# Editing a minibinder against the transcriptional activator protein Anr

Target, Anr from Bacteroidota (possibly a single domain): MNRQRLLCADCKAPCLMKEINDPEAVKIVEEKKTTLVCSKNQKIFHEDMPVNSISFIHSGIIKVYKTGINGKNHIIRFSKTGDILGHRGLNTKYYPVSASTIEDSSICLFPKDFFITFLENNSRVAFKLLLFFSKELENSEIMQFNLAQMNVREKVAETLLYLNTTFGTDKNNRLNITLSRQDLSDYAGTTKEQVSKILSEFQSENLILLDKKDIIINELNELKKIASFGVHLS

Starting binder, 72 residues: DDDDDDDDDDDDDDDDDRFFKRYSEYFFYVLFRLRDEKRGGGGDDIVSLEEIYSFFNNSSPEELEERAEEVR

Predicted complex (target, then binder):
């Protein structure tokens, strides 16, 4: 079976580069695009790598993370189809974060200088990127607050809620993402052992069902109650 | 009094740092070159990360520098 060139005109991903209407701009985007395919568990870029490109996820799921001084990773976000990747490098010489695939993925890369010029000439795309950065700032502030306020049980509940909101579930309430316990712990801000313990407790309480690495959400509203217990804003 | 500890550490760090520096510096050049070769061949223009690693594993530092100068 011959692979065909992946054209933006045929792409179903909700990508910012599709916000253009000008046929000549679309043609240039197609010309400048490079499609990179990655197997599961491959590093796309790492901290301190020179920023030569800004990319968008055509398909797949990418974890974005920093590595701490003890070698433990902290996952900042899981990025999915349509999301921008490497955008923290727009104003830096080197990537401040690393990005790795958690499943087979394909990525559309654009030269950084081209992307900057594209934004300068396409204010609609630039404005949507600004709104995206504003939301990312809000999410970072919320995460900072929750890490300071939540105990481990609340952090794991919040992680499940985040995955549910971000990836949804299938018809049987199975999360549309499969993560290792290590990845779960790296996002939740706790240890793999504690994540496993809390997930077992949630299953015994009938809040979730564990099927190997898959998680089925039985009681979404109860998980919301657990996650809000650790936040006392009033 | 020529103990080896410092020499061994320096050699290991220099080799690793040199490889990552070359990979990081030439990644986009290799990616773009592989894409253009595929476009010229009439097939798809999809590059795999494994192809990029293979290119770096099969190229000497001198070859990478020489090829980068040709493109510039």

The site centers on target strand residues T34 to V37 and the surrounding loops. The binder's second helix lies against target T34, M49, N52, S53 and L109. The binder loop that follows pairs its backbone with target T35 and V37 and presents aspartates to target R3 and R5.

All structures and binding effects described here are predicted by computation, and none is measured. Each variant is compared with the parent sequence, the best design up to that point. Edits always refer to binder residues.

## Variant 1: I46T

Loop residue I46 rests against target L6, T35 and V37. The variant's predicted grip is about the same as before, and the parent sequence stays. T46 loses target L6 but keeps T35 and V37. Threonine branches near the backbone as isoleucine does, which may be enough beside this strand.

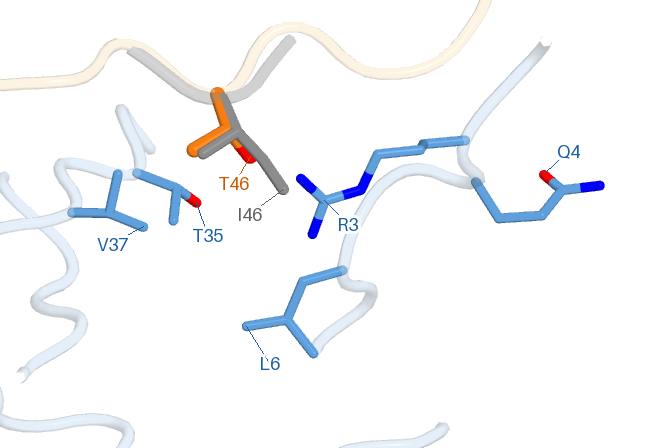
Close-up of I46T near target L6, T35 and V37, with the old side chain gray, the new one orange and target residues blue. Each close-up shows one of several predicted models, with close polar atoms joined by dashes; a bond that most other predictions lack is treated as absent in the text.

## Variant 2: F28M, R39Q, V47L and I52V

F28 contacts target N52 and S53, and R39 hydrogen-bonds to the target backbone at E30, E31 and K33. V47 pairs with the target strand, while I52 grazes target L36. These edits reduce predicted binding and are dropped. The variant cannot be placed reliably on the target, so the cause remains open.

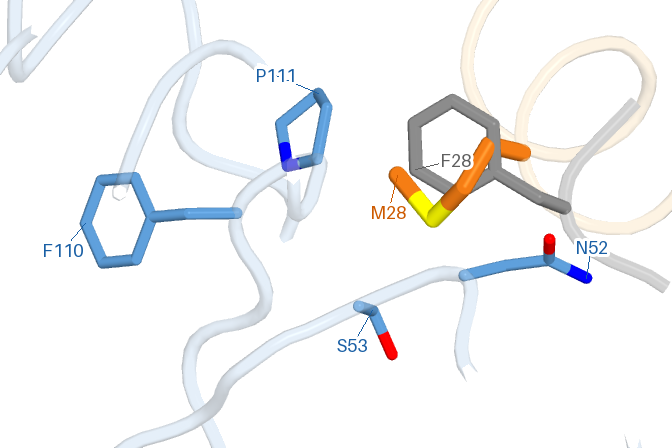
F28M with target N52, S53, F110 and P111.

## Variant 3: F28V and L31V

In the second helix, F28 meets target N52 and S53, and L31 meets target T34 and L109. After these edits, the binder is predicted to bind more loosely, so neither is kept. V28 retains both partners, but V31 no longer reaches target L109. Valine is shorter and less suited to helices, and either property could contribute.

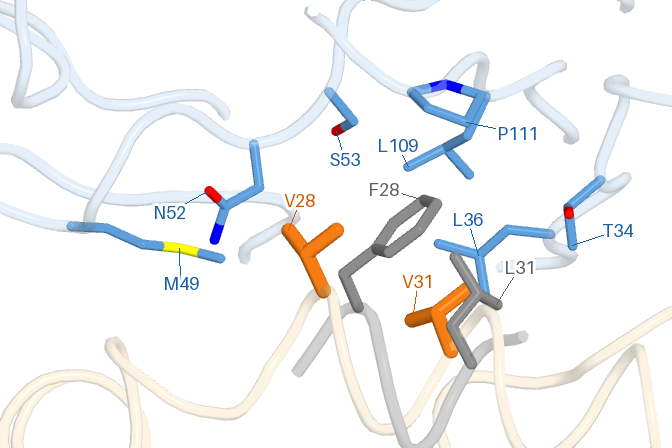
F28V and L31V with target T34, N52, S53 and L109.

## Variant 4: K21R

K21, in the first helix, has no stable target contact. The variant shows essentially unchanged predicted binding and is not adopted. R21 keeps the positive charge and only brushes target H46, probably too lightly to matter.

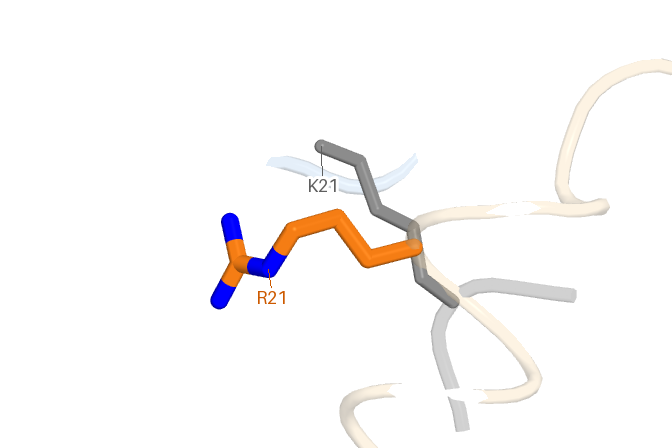
K21R, with the old binder laid onto the new pose and no target residue near enough to draw.

## Variant 5: D45E

Loop residue D45 lies against target R5 and forms a salt bridge with it. The variant's computed grip is looser, and the parent sequence stands. No dependable pose emerges. Because the charge is preserved, glutamate's extra length or different backbone preferences may be responsible.

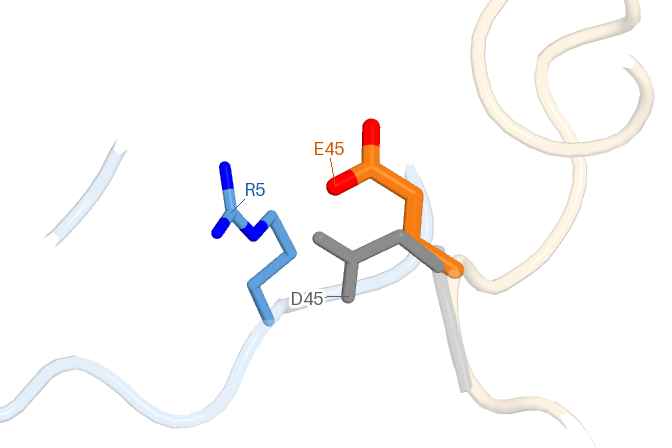
D45E with target R5.

## Variant 6: D16H, F28Y, I46T and L49M

D16 has no lasting target contact, and F28 touches target N52 and S53. I46 meets target L6, T35 and V37, while L49 meets target L36, C38 and Q42. Together the edits boost predicted binding, and the variant becomes the parent sequence.

Y28 now lies against target M49 and N52, and binder D44 gains a backbone hydrogen bond to target R3. Binder M49 keeps target C38, Q42 and the backbone bond to V37. T46 behaves as in variant 1, and H16 makes no stable contact. Tyrosine's hydroxyl may suit this partly polar surface, but no single edit can be credited.

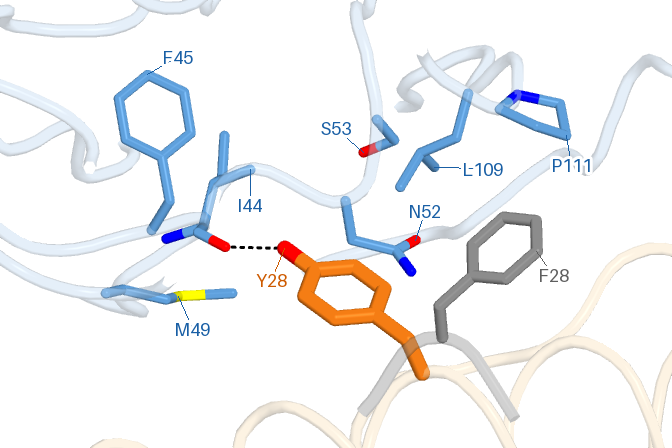
F28Y with target I44, M49, N52, S53 and L109.

## Variant 7: D7N, K21Y, E25Y and V47M

D7 has no regular partner. In this parent sequence, K21 touches target H46, E25 touches target P50, and V47 pairs with target T35 and V37. After the edits, binding is expected to be weaker, and they are discarded. The new residues keep the same partners, so the contacts do not explain the loss.

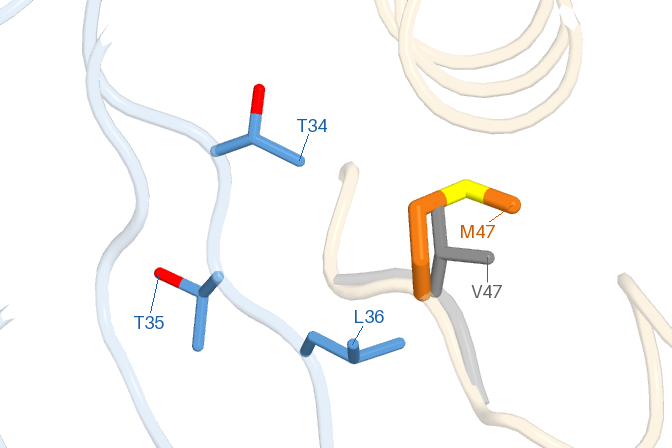
V47M with target T34, T35 and L36.

## Variant 8: F20L

F20, in the first helix, sits against target I44, H46 and M49. The variant shows better predicted binding and becomes the parent sequence. L20 contacts target K43 and M49. A smaller, more flexible hydrophobic side chain may fit this target loop more comfortably than a rigid ring.

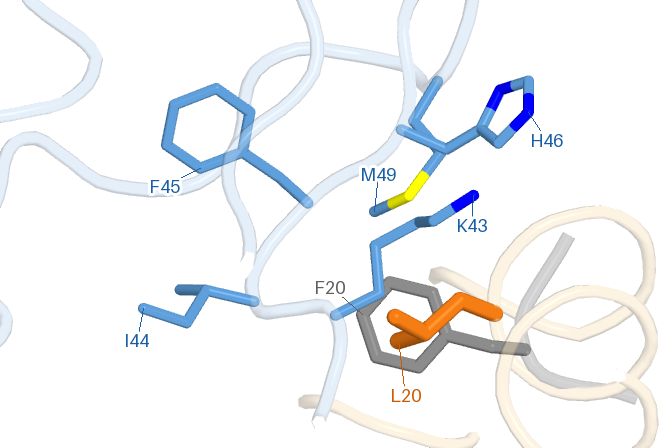
F20L with target K43, I44, H46 and M49.

## Variant 9: H16Q

H16 has no persistent target contact. The variant's modelled grip is looser, so histidine stays. Q16 gains a hydrogen bond to the backbone of target K43, which leaves the decline unexplained. An added hydrogen bond does not guarantee a better prediction.

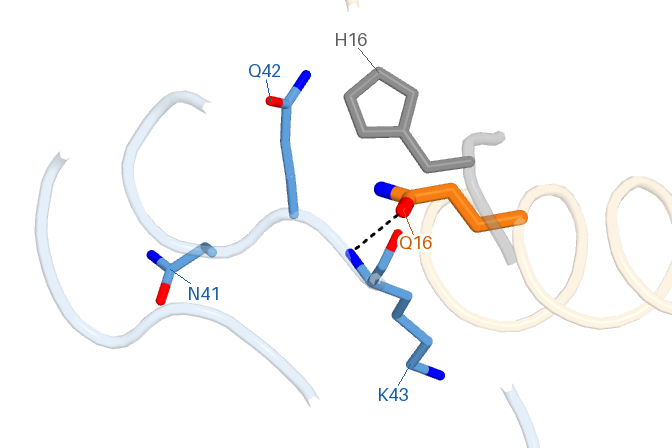
H16Q with target N41, Q42 and K43.

## Variant 10: G40A and Y53D

Neither G40, in the second helix, nor Y53, in the third, holds a stable target contact. The pair boosts predicted binding and is carried forward in the parent sequence.

A40 stays clear of the target, and D53 grazes target Q42. Elsewhere, binder H16 hydrogen-bonds to the backbone of target K43, and binder L20 engages target H46 as binder D17 loses its bond there. Alanine may steady the helix, and aspartate may complement nearby target K43, but the two effects are not separated.

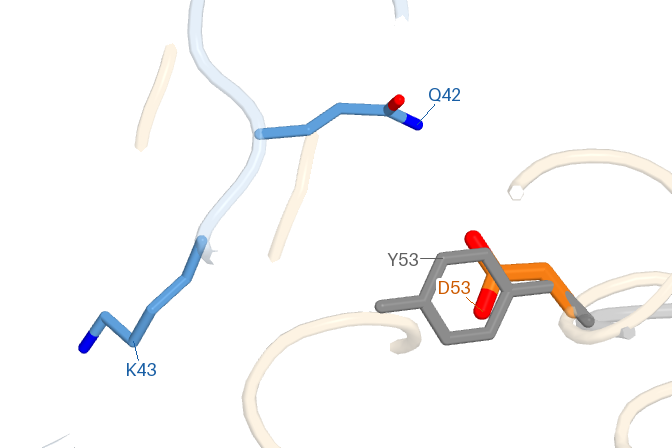
Y53D with target Q42 and K43.

## Variant 11: D9E, K21R, R35E and D44E

D9 has no stable partner, and K21 touches target H46. R35 hydrogen-bonds to target T34 and the K33 backbone, while D44 holds target R3 through a backbone bond and a salt bridge. After these edits, the binder is predicted to bind far more loosely, and they are dropped.

Its placement is too uncertain to assign contacts. R35E is a plausible cause, since glutamate cannot donate hydrogen bonds to backbone carbonyls as arginine does, but the edit is not isolated.

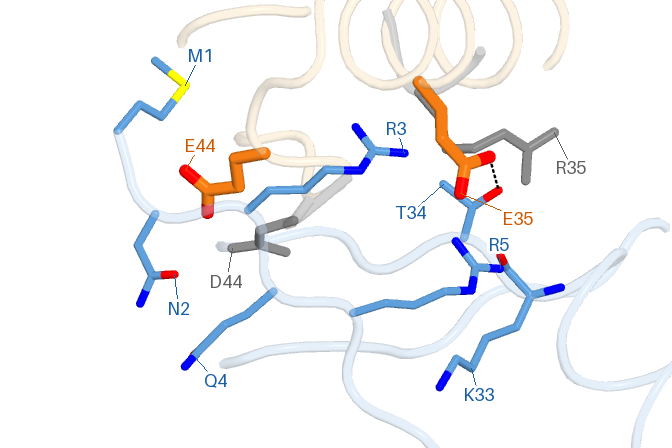
R35E and D44E with target R3, R5, K33 and T34.

## Variant 12: K21R and E37R

K21 rests on target H46, close to the like charge of target K43. E37 makes no lasting target contact. The variant shows poorer predicted binding and is set aside.

R21 adds a backbone hydrogen bond to target H46, and R37 finds no partner. Binder Y28 loses its hydrogen bond to the target I44 backbone and its contact with target L109. That loss may matter, although neither edit clearly accounts for it.

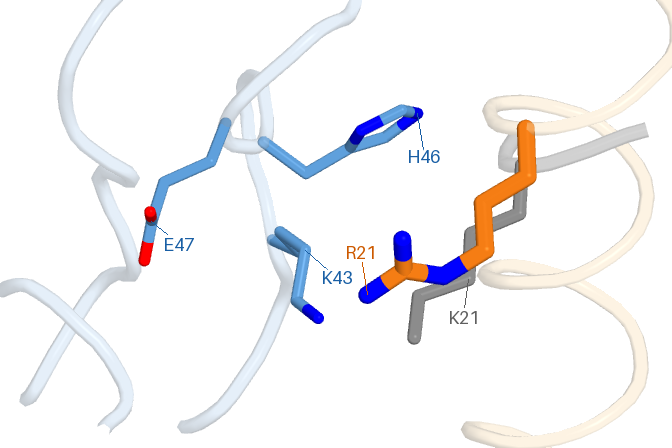
K21R with target K43, H46 and E47.

## Variant 13: K21R and S48T

K21 contacts target H46, and loop residue S48 skims target L36 and V37. The predicted grip is about as tight as before, and the parent sequence is retained. R21 leaves target H46 but stays near K43, while T48 remains peripheral. Both conservative edits appear tolerated.

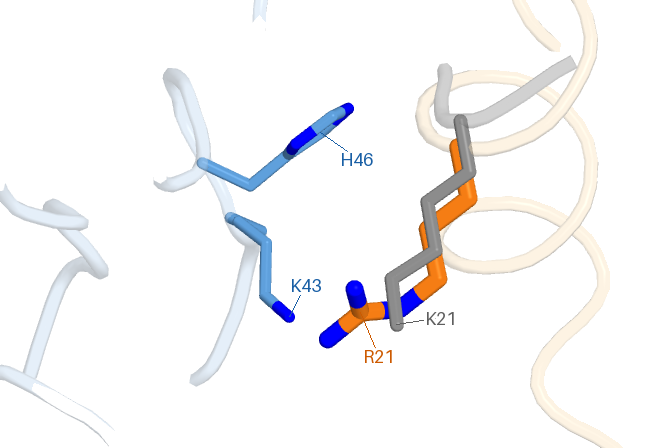
K21R with target K43 and H46.

## Variant 14: K21R and E69D

K21 lies against target H46, whereas E69, in the fourth helix, has no stable target contact. The pair reduces predicted binding and is not kept.

R21 still touches target H46, and D69 has no partner. Binder Y28 again loses target I44 and L109, and binder L31 loses target L36. Since K21R is neutral in variants 4 and 13, the weaker helix preference of aspartate at position 69 is a possible, untested cause.

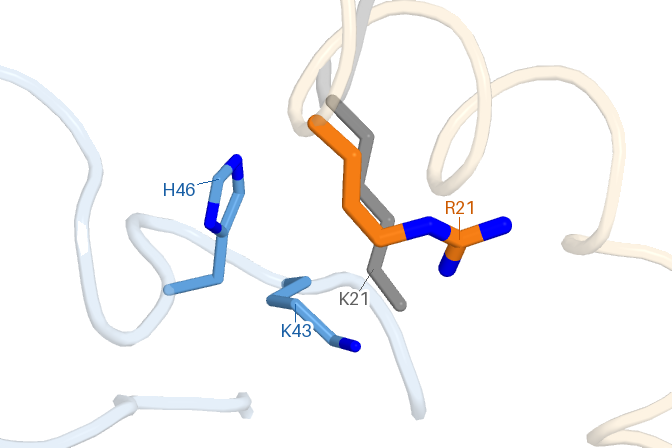
K21R beside target K43 and H46.

## Variant 15: E25Y, D44Q, D45E and M49H

E25 touches target P50, while D44 and D45 form salt bridges with target R3 and R5. Binder M49 meets target L36, C38 and Q42. After the edits, binding is expected to be much weaker, and the parent sequence stays.

Y25 and E45 keep their partners, but Q44 trades target R3 for a contact with Q4, and H49 loses target L36. Binder H16 and L20 also lose their hydrogen bonds to the target. Removing both a charge pair and a hydrophobic contact may contribute.

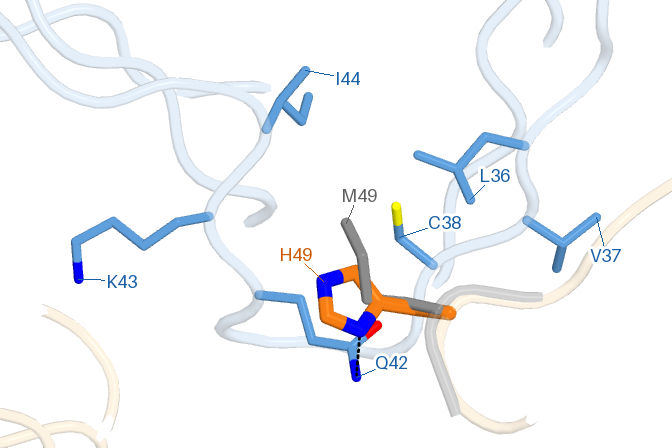
M49H with target L36, V37, C38 and Q42.

## Variant 16: D5Q, K21A, Y28R and L31M

D5 forms a salt bridge with target K213, and K21 touches target H46. Y28 bonds to the target I44 backbone and contacts target M49, N52 and L109. L31 meets target T34 and L36. The variant shows far poorer predicted binding and is discarded.

Q5 loses the salt bridge, A21 shifts to target M49, and R28 retains only target N52, although M31 adds target L109. Arginine probably suits this partly hydrophobic patch poorly, but the other edits may share responsibility.

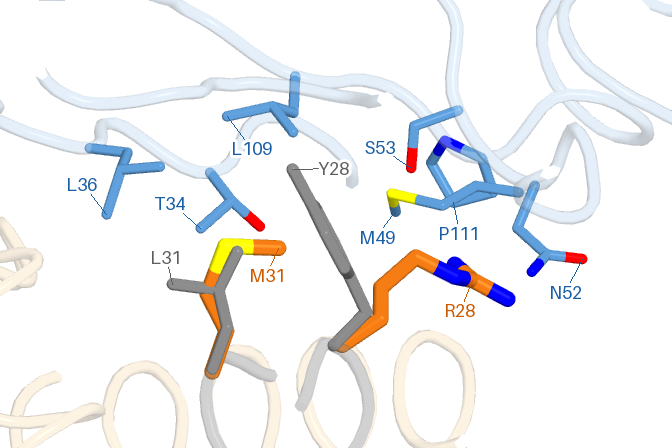
Y28R and L31M with target T34, L36, M49, N52 and L109.

## Variant 17: D13R

D13, in the first helix, makes only glancing contact with target N41. The computed grip is roughly unchanged, and the edit is not adopted. R13 is equally marginal, which probably explains why the charge reversal matters little.

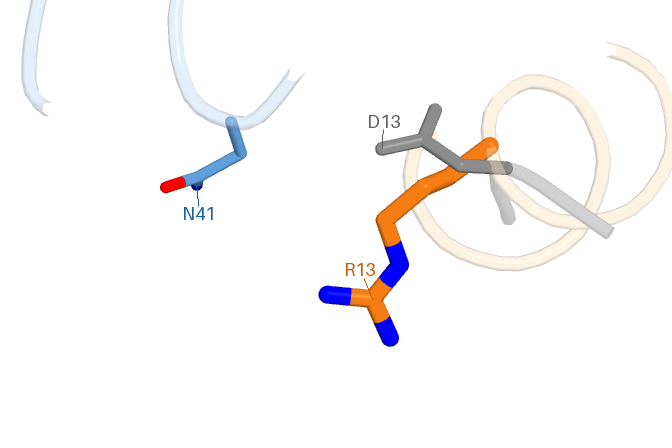
D13R with target N41.

## The final design

Variant 10 is the best design overall, carrying D16H, F20L, F28Y, G40A, I46T, L49M and Y53D. It is predicted to bind far better than the starting binder, with a confidently modelled interface.

Final sequence: DDDDDDDDDDDDDDDHDRFLKRYSEYFYYVLFRLRDEKRAGGGDDTVSMEEIDSFFNNSSPEELEERAEEVR

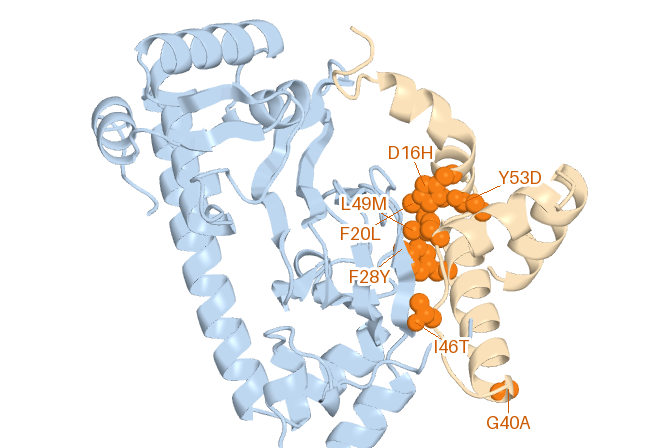
The whole final complex, with the target pale blue, the binder pale orange and side chains that differ from the start as orange spheres.

## What the target wants from a binder

The predictions favor hydrophobic side chains along the binder's helices. Leucine outperforms phenylalanine at position 20, against target K43, H46 and M49, and is the only improvement traced to one edit. Y28 combines an aromatic surface with a hydrogen bond to the target I44 backbone, while L31 and binder M49 cover target L36. Histidine is preferred to glutamine at position 16.

They also favor keeping the polar anchors. Binder V47 and M49 pair their backbones with the target strand, beside isoleucine or threonine at position 46. R35 and R39 bond to the target backbone around K33, and aspartates at binder positions 5, 44 and 45 meet target K213, R3 and R5.

The predictions disfavor glutamate at position 45 even though it preserves the charge. On weaker evidence from combined edits, they also argue against losing the aromatic ring at 28, shortening L31, reversing the charge of R35, neutralizing D44 or placing histidine at 49. Arginine at 13 or 21 and threonine at 48 offer no predicted gain.